Interviewer: The target is a glycosyltransferase family 2 protein from Klebsiella, or possibly one domain of it: MCKVSVIVPVYNVEKYLPECIDSLLKQTFEDVEFIFVNDGSTDLSSNILEKYKELDQRIIIINKTNGGVVTTRPIGLKSATGQYIMFLDSDDTLPPNAIETMYSLANSNNCERLC

The starting antibody Fv, with its heavy chain (HC) and light chain (LC) each numbered sequentially, is: VH: QVQLQQSGAELVKPGASVKLSCKASGYTDDYSIDYWVKQRPGQGLEWIGEIFAGIDRINFNEKFKSKATLTVDKSSSTAYMQLSSLTSEDSAVYYCTRRQYVDYWGQGTLVTVSA VL: DIQMTQSPASLSVSVGETVTITCRASENIHNNLAWYQQKQGKSPQLLVYAANKLEDGVPSRFSGSGSGTQYSLKINSLQSEDFGSYYCQHGSRLRRTFGGGTKLEIK

Predicted starting complex, target first:
Amino acid sequence: MCKVSVIVPVYNVEKYLPECIDSLLKQTFEDVEFIFVNDGSTDLSSNILEKYKELDQRIIIINKTNGGVVTTRPIGLKSATGQYIMFLDSDDTLPPNAIETMYSLANSNNCERLC
Amino acid sequence: QVQLQQSGAELVKPGASVKLSCKASGYTDDYSIDYWVKQRPGQGLEWIGEIFAGIDRINFNEKFKSKATLTVDKSSSTAYMQLSSLTSEDSAVYYCTRRQYVDYWGQGTLVTVSA
Amino acid sequence: DIQMTQSPASLSVSVGETVTITCRASENIHNNLAWYQQKQGKSPQLLVYAANKLEDGVPSRFSGSGSGTQYSLKINSLQSEDFGSYYCQHGSRLRRTFGGGTKLEIK
């Protein structure tokens, strides 16, 4: 059981996905799982996810048939084991201390969700 | 293909330090993990720690955190491990590895610590 | 930290037999498990990665299986060159752990 689960929906984002993943792997907060829900991508997104999983085992890949973001987030939530949940779009990045800062704030204020 | 060439055997005195090298030849990039493994005679494999040069991340087995220092010289494609304050418990074969899609192993470096 | 339990610690078997070696993790490792073979005096060599994917050049008599917390390496119809030590390895929480190893000896 980890402290934070980061859920990242993935659909045809091969151009942006490497930067997103790099920013997550650079986080100062270590007790985290990264759940990538691949919504039936047809580009190189799946291959990129598999490459990074071999480099960092905190990455969890869930493959599903295409159904849009509405079907994707519940699947990520069902898989999550973290005390707190965070969502990140696959075309966004986080500063290196983002998860650590958000965890400290949430834990001090007894929040259940990070944004 | 990548080949890893490790430095030669070391005979050292207790309390000294030693710096082991692991030079990669062939195609390499910094989106790989260089890690080190200890094996005492007749014993199993112990992971010491790793460096992910592409994102400047270093992680250690807690047992080795104060014993080992890991660096990479990207220009020469050479990974280094320095072992400090050597004792007889540090006498072992030390392997370097590089992990990408597959992993590559060096031939091992024997370190013998004797008075 | 994730605990790894590899069993058995040793086996004495004959050529032609089928062997199964197991690794159990204290928590789900999501198929992040590799199997290595180490022949005496040699570096370890990767046999299986991602729990069930065979490394190029590895004979098809080797296979990996499992999911979640339970993983196995199977060697069908053991050959004389298969004797040696076998290790599972996984990473979790930015740490990697080898199993304790299995020494496969000629009976």
């Amino acid at each position: 059981m980890c402290k934070v689960s980061v859920i990242v929906p993935v659909y045809n984002v091969e151009k942006y996905l490497p930067e997103c993943i790099d920013s997550l792997l650079k986080q100062t907060f270590e007790d985290v799982e990264f759940i990538f829900v691949n919504d039936g991508s047809t580009d190189l997104s799946s291959n990129i996810l598999e490459k990074y999983k071999e480099l960092d085992q905190r990455i969890i890949i869930i493959n599903k048939t295409n159904g849009g973001v509405v079907t994707t987030r519940p699947i990520g939530l069902k898989s999550a084991t973290g005390q707190y949940i965070m969502f990140l779009d696959s075309d966004d990045t986080l500063p290196p201390n983002a998860i650590e800062t958000m965890y400290s704030l949430a834990n001090s204020n007894n929040c259940e969700r990070l944004c | 293909q990548v080949q890893l060439q490790q430095s030669g055997a070391e005979l050292v005195k207790p309390g000294a330090s030693v710096k082991l090298s692991c030079k990669a030849s062939g195609y390499t990039d910094d989106y790989s993990i260089d890690y080190w493994v200890k094996q005492r005679p007749g014993q199993g494999l112990e992971w010491i720690g790793e460096i992910f040069a592409g994102i400047d991340r270093i992680n250690f087995n807690e047992k080795f955190k104060s014993k080992a220092t890991l660096t990479v010289d990207k220009s020469s494609s050479t990974a280094y491990m320095q072992l400090s304050s050597l004792t007889s418990e540090d006498s072992a074969v030390y392997y370097c590895t590089r992990r990408q899609y597959v992993d590559y192993w060096g031939q091992g470096t024997l370190v013998t610590v004797s008075a | 930290d994730i605990q790894m339990t590899q069993s058995p610690a040793s086996l004495s078997v004959s050529v032609g037999e089928t062997v199964t070696i197991t690794c159990r993790a204290s928590e789900n490792i999501h198929n992040n498990l590799a199997w290595y073979q180490q022949k005496q005096g040699k570096s370890p060599q990767l046999l299986v990665y991602a729990a069930n994917k065979l490394e190029d050049g590895v004979p098809s008599r080797f296979s990996g299986s499992g999911s979640g917390t339970q993983y196995s390496l199977k060697i069908n119809s053991l050959q004389s060159e298969d004797f040696g030590s076998y290790y599972c390895q996984h990473g979790s929480r930015l740490r990697r752990t080898f199993g304790g190893g299995t020494k496969l000896e000629i009976k």

Designer: All structures and binding outcomes here come from computation, not experiment.

Interviewer: The first design carries LC L94R. What does that leucine touch, and what happens?

Designer: It rests against the target's E30 and R58. With arginine, computed binding drops sharply, and the antibody cannot be placed reliably. A positive charge might suit E30, but it would also sit near R58, so repulsion and the loss of the leucine's fit are plausible causes.

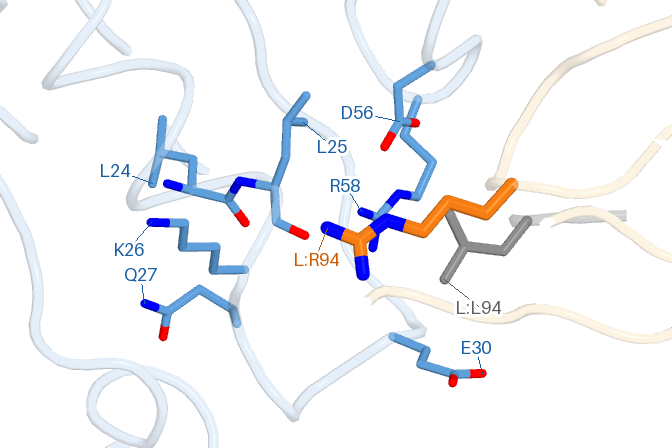
LC L94R on the earlier pose near target E30 and R58, with the old side chain gray, the new one orange and target residues blue. Throughout, dashed lines are the polar contacts of just the one model drawn; the text follows the consensus of the predictions, so the two can differ.

Interviewer: What about HC N59T together with LC G91Y?

Designer: HC N59 only grazes the target's E30, and LC G91 its Q57. This design is expected to be a stronger binder and becomes the best design so far. HC T59 has no lasting contact, while LC Y91 lies against Q57. HC Y101 shifts from target K51 to E54, HC R99 loses its salt bridge to E54, and LC R93 its hydrogen bond to the M1 backbone. The ring may fill space that glycine leaves empty, though neither mutation is tested alone.

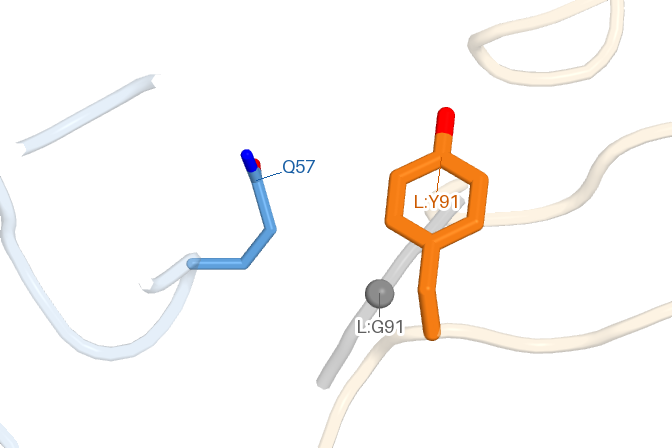
LC G91Y beside target Q57.

Interviewer: With those carried forward, how do HC Y31L and HC R57P fare?

Designer: HC Y31 hydrogen-bonds to the target's D22 and touches D22, Y52 and L55. HC R57, although near the target's positive R58, forms a salt bridge with D56 and a hydrogen bond to the L25 backbone. Computed binding falls steeply, leaving no trustworthy pose. Neither new side chain can make those bonds, and proline may also distort the loop, so either could be responsible.

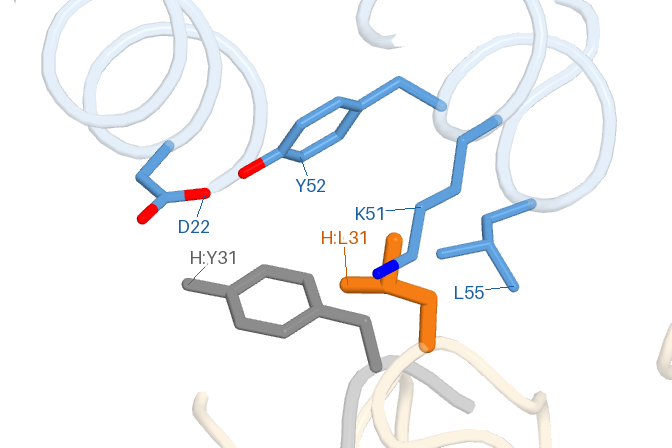
HC Y31L on the earlier pose, with target D22, K51, Y52 and L55.

Interviewer: And HC R57F alone, replacing that partner of target D56 and L25?

Designer: It is expected to be a far weaker binder, with no dependable placement. Phenylalanine removes the like charge near target R58, but offers neither a charge for D56 nor a side-chain donor for the backbone. Those bonds apparently outweigh any repulsion.

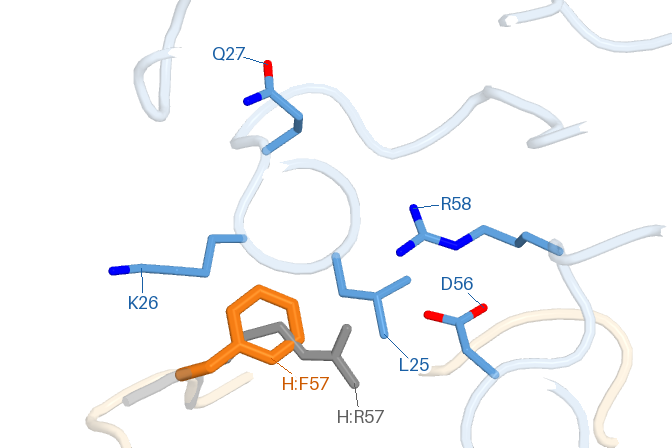
HC R57F on the earlier pose, near target L25, D56 and R58.

Interviewer: Suppose HC I55R is paired with HC R57Y?

Designer: HC I55 nestles against the target's D22, L25 and K26, and HC R57 holds D56 and the L25 backbone. Computed binding goes down heavily, and the pose is uncertain. An arginine at 55 evidently does not stand in for the one at 57 here, and it may itself fit poorly beside K26.

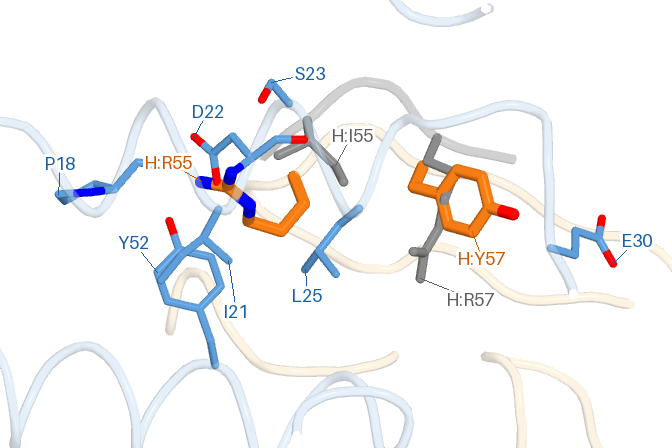
HC I55R and R57Y on the earlier pose, with target residues including D22, L25 and E30.

Interviewer: How about HC R57M with LC N28V?

Designer: HC R57 has those same bonds, while LC N28 makes no consistent contact. The pair is expected to be a much weaker binder, and no convincing complex emerges. Methionine is long and flexible but uncharged. Losing the arginine's bonds would explain all the HC 57 variants, although LC V28 may contribute here.

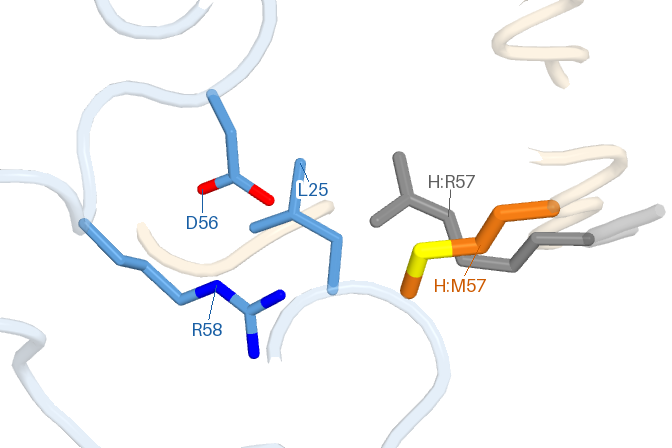
HC R57M on the earlier pose, with target L25, D56 and R58.

Interviewer: What does LC L94K do to the leucine's spot against target E30 and R58?

Designer: Computed binding goes far down, without a reliable pose. Lysine behaves as arginine does, which supports the inference that a compact nonpolar side chain suits this spot better than a long positive one.

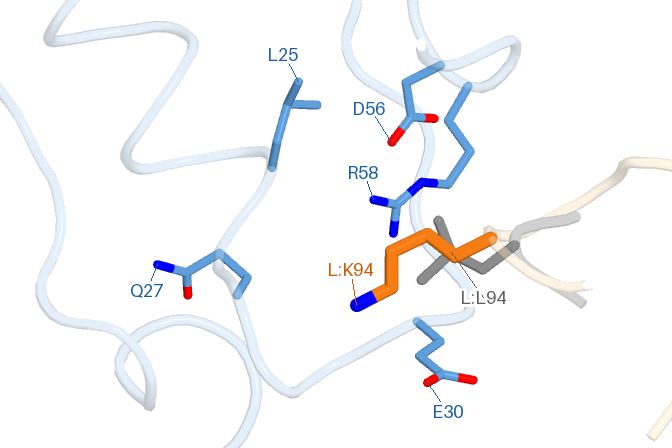
LC L94K with target residues including E30, D56 and R58.

Interviewer: Then take HC R99V with LC L94W.

Designer: HC R99 hydrogen-bonds to the backbone of target E54, and LC L94 meets E30 and R58. The result is expected to be a far weaker binder, its position unresolved. Valine cannot supply that bond, and tryptophan, although uncharged, may be too bulky for the leucine's place. The two effects cannot be separated.

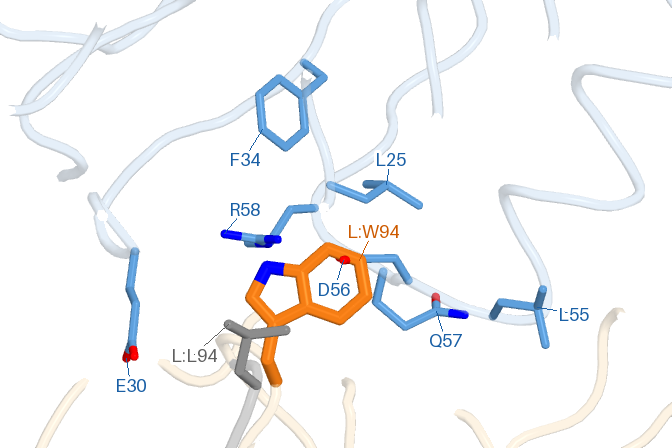
LC L94W on the earlier pose, among target residues including E30, Q57 and R58.

Interviewer: What comes of HC I55V, where isoleucine touches target D22, L25 and K26?

Designer: Computed binding goes down. Valine reaches the same residues, while HC Y101 loses touch with target E54. Being one carbon smaller, valine probably fills the site less snugly, though the contacts do not settle the cause.

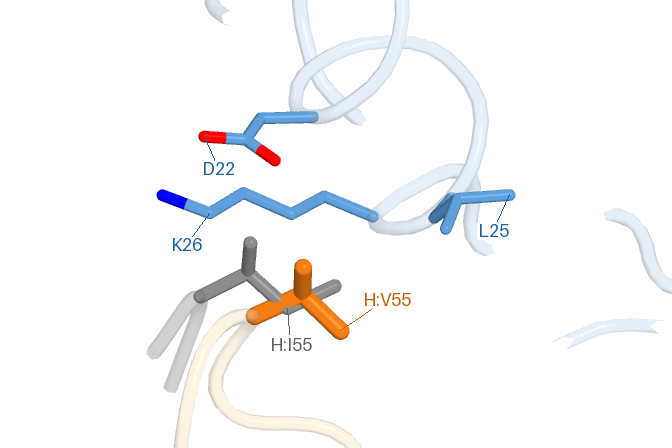
HC I55V against target D22, L25 and K26.

Interviewer: And the neighbouring mutations HC S32Y and HC I33V?

Designer: HC S32 just brushes the target's L55, and HC I33 presses against it. Computed binding goes up, making this the best design so far. HC Y32 still hardly reaches L55, and V33 keeps its contact. HC F52 now meets target L25, while HC Y31 leaves L55. The loops may settle differently over these leucines, but the contacts give no clear explanation.

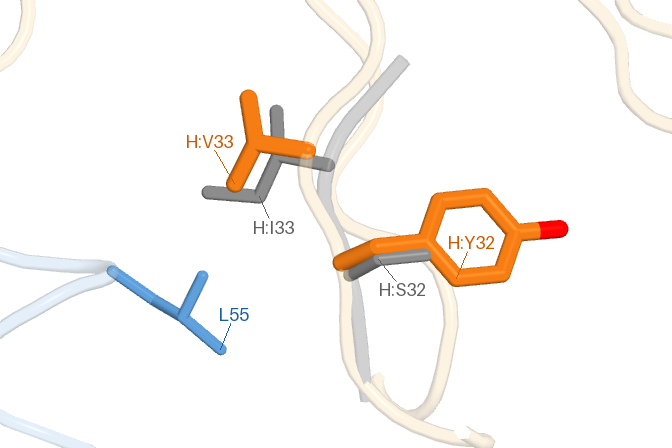
HC I33V and S32Y near target L55.

Interviewer: From there, what if HC Y32S and LC Y91G restore the starting residues?

Designer: HC Y32 skims target L55, and LC Y91 covers Q57. Without them, the design is expected to be a weaker binder. HC S32 still skims L55, LC G91 makes a backbone hydrogen bond to Q57, and LC N32 bonds to that residue's backbone. HC R99 regains its salt bridge with E54, but HC F52 loses L25. The added polar bonds seem not to compensate, so at least one tyrosine probably helps. Both stay.

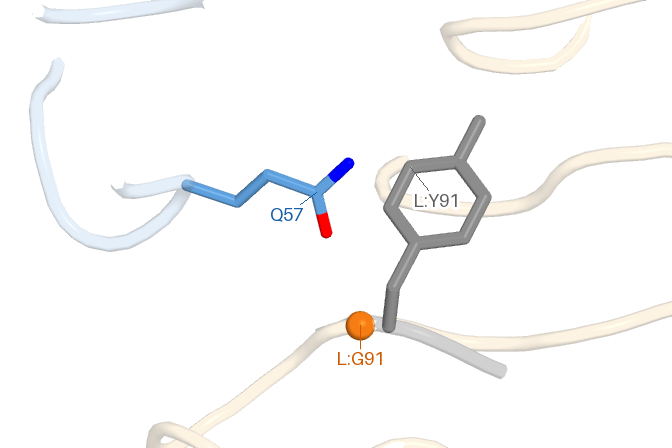
LC Y91G beside target Q57.

Interviewer: How does HC D29E with HC F52R turn out?

Designer: HC D29 forms a salt bridge with the target's K51, and HC F52 lies on L25 and L55. Computed binding declines, and the antibody adopts a different pose. HC E29 pairs with K26 instead, while R52 pairs with D56 and hydrogen-bonds to Q57, close to the positive R58. Removing the ring from the leucines may unseat the antibody, but the glutamate could share the blame.

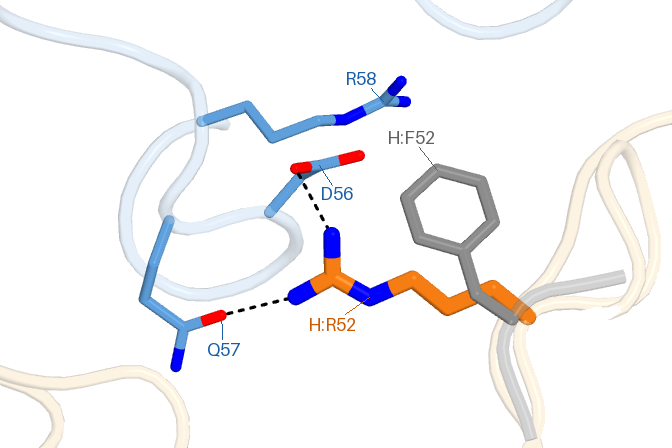
HC F52R near target D56, Q57 and R58, with the old binder laid onto the new pose.

Interviewer: What about HC G54R?

Designer: The glycine has no regular contact with the target. With arginine, the design is expected to be a stronger binder, and it is now the best design so far. HC R54 lies along target D22, forms a salt bridge with it and hydrogen-bonds to Y52. HC Y31 gives up D22, and HC F52 loses L25. A charged partner probably serves that aspartate better than the tyrosine's hydroxyl does.

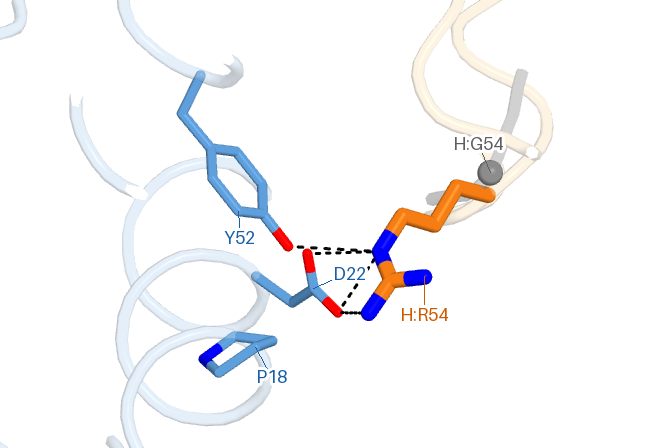
HC G54R with target P18, D22 and Y52.

Interviewer: Keeping that arginine, what does HC Y31F do?

Designer: HC Y31 now leans on the target's K51 and Y52. Computed binding is essentially unchanged, so the tyrosine stays. Phenylalanine keeps both contacts and adds L55, while HC R54 lies less closely against D22. The hydroxyl seems dispensable once arginine has taken over that aspartate.

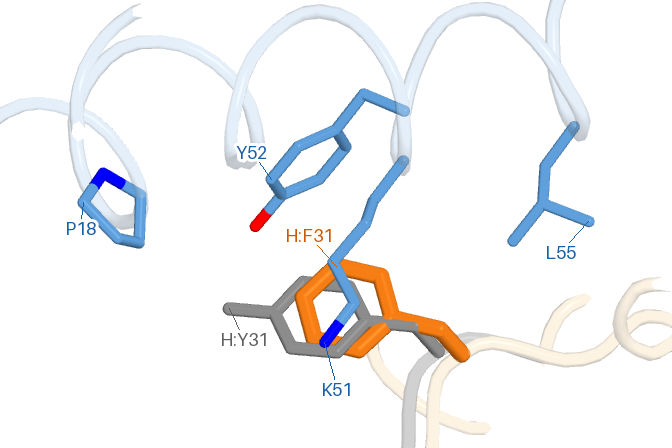
HC Y31F with target P18, K51, Y52 and L55.

Interviewer: And HC I55R combined with LC R93K?

Designer: HC I55 sits against target D22, L25 and K26, and LC R93 makes a salt bridge with D31. Computed binding goes down sharply, in a different pose. HC R55 moves over to E30 and R58, pairing with the first but facing a like charge in the second. LC K93 only brushes Q57. Losing the isoleucine's fit would agree with the other HC 55 variants, though the lost bridge to D31 may matter too.

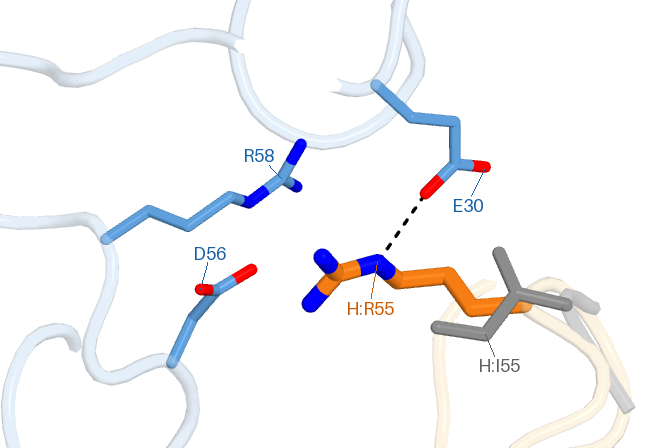
HC I55R near target E30, D56 and R58, with the old binder laid onto the new pose.

Interviewer: Which design is best overall?

Designer: The one with HC S32Y, I33V, G54R and N59T, plus LC G91Y. It is expected to be a far stronger binder than the start, and its predicted interface is confident: VH: QVQLQQSGAELVKPGASVKLSCKASGYTDDYYVDYWVKQRPGQGLEWIGEIFARIDRITFNEKFKSKATLTVDKSSSTAYMQLSSLTSEDSAVYYCTRRQYVDYWGQGTLVTVSA VL: DIQMTQSPASLSVSVGETVTITCRASENIHNNLAWYQQKQGKSPQLLVYAANKLEDGVPSRFSGSGSGTQYSLKINSLQSEDFGSYYCQHYSRLRRTFGGGTKLEIK

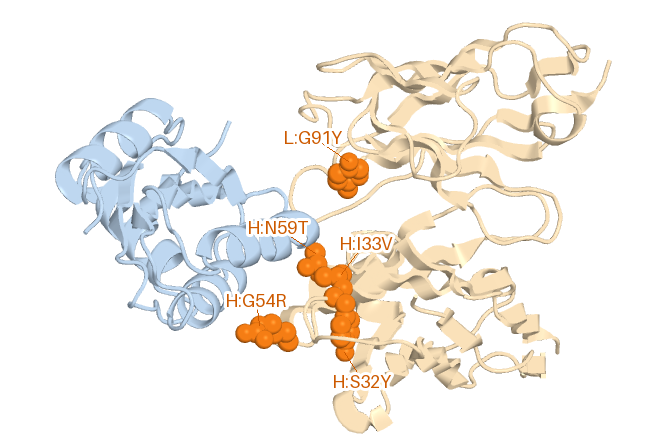
The whole final complex, with the target pale blue, the binder pale orange and side chains that differ from the start as orange spheres.

Interviewer: So what does this target want from a binder?

Designer: The predictions favor well-placed arginines facing its aspartates: HC R54 at D22, and HC R57 at D56 and the L25 backbone. Between them, they favor isoleucine at HC 55 against L25 and K26. Nonpolar HC V33 and F52 cover target L55, and either tyrosine or phenylalanine works at HC 31, beside K51 and Y52. On the light chain, they favor leucine at 94 against E30 and R58, and at least one of the tyrosines LC Y91, on Q57, and HC Y32.

The modelled interface also uses HC D29 with target K51, HC R99 with the E54 backbone, LC R93 with D31 and LC R95 with E30, though none is tested alone. The predictions argue against replacing HC R57, shrinking HC I55 or putting a positive charge at LC 94. Arginine at HC 52 or 55 and tryptophan at LC 94 also look unfavorable, but each appears only alongside another mutation.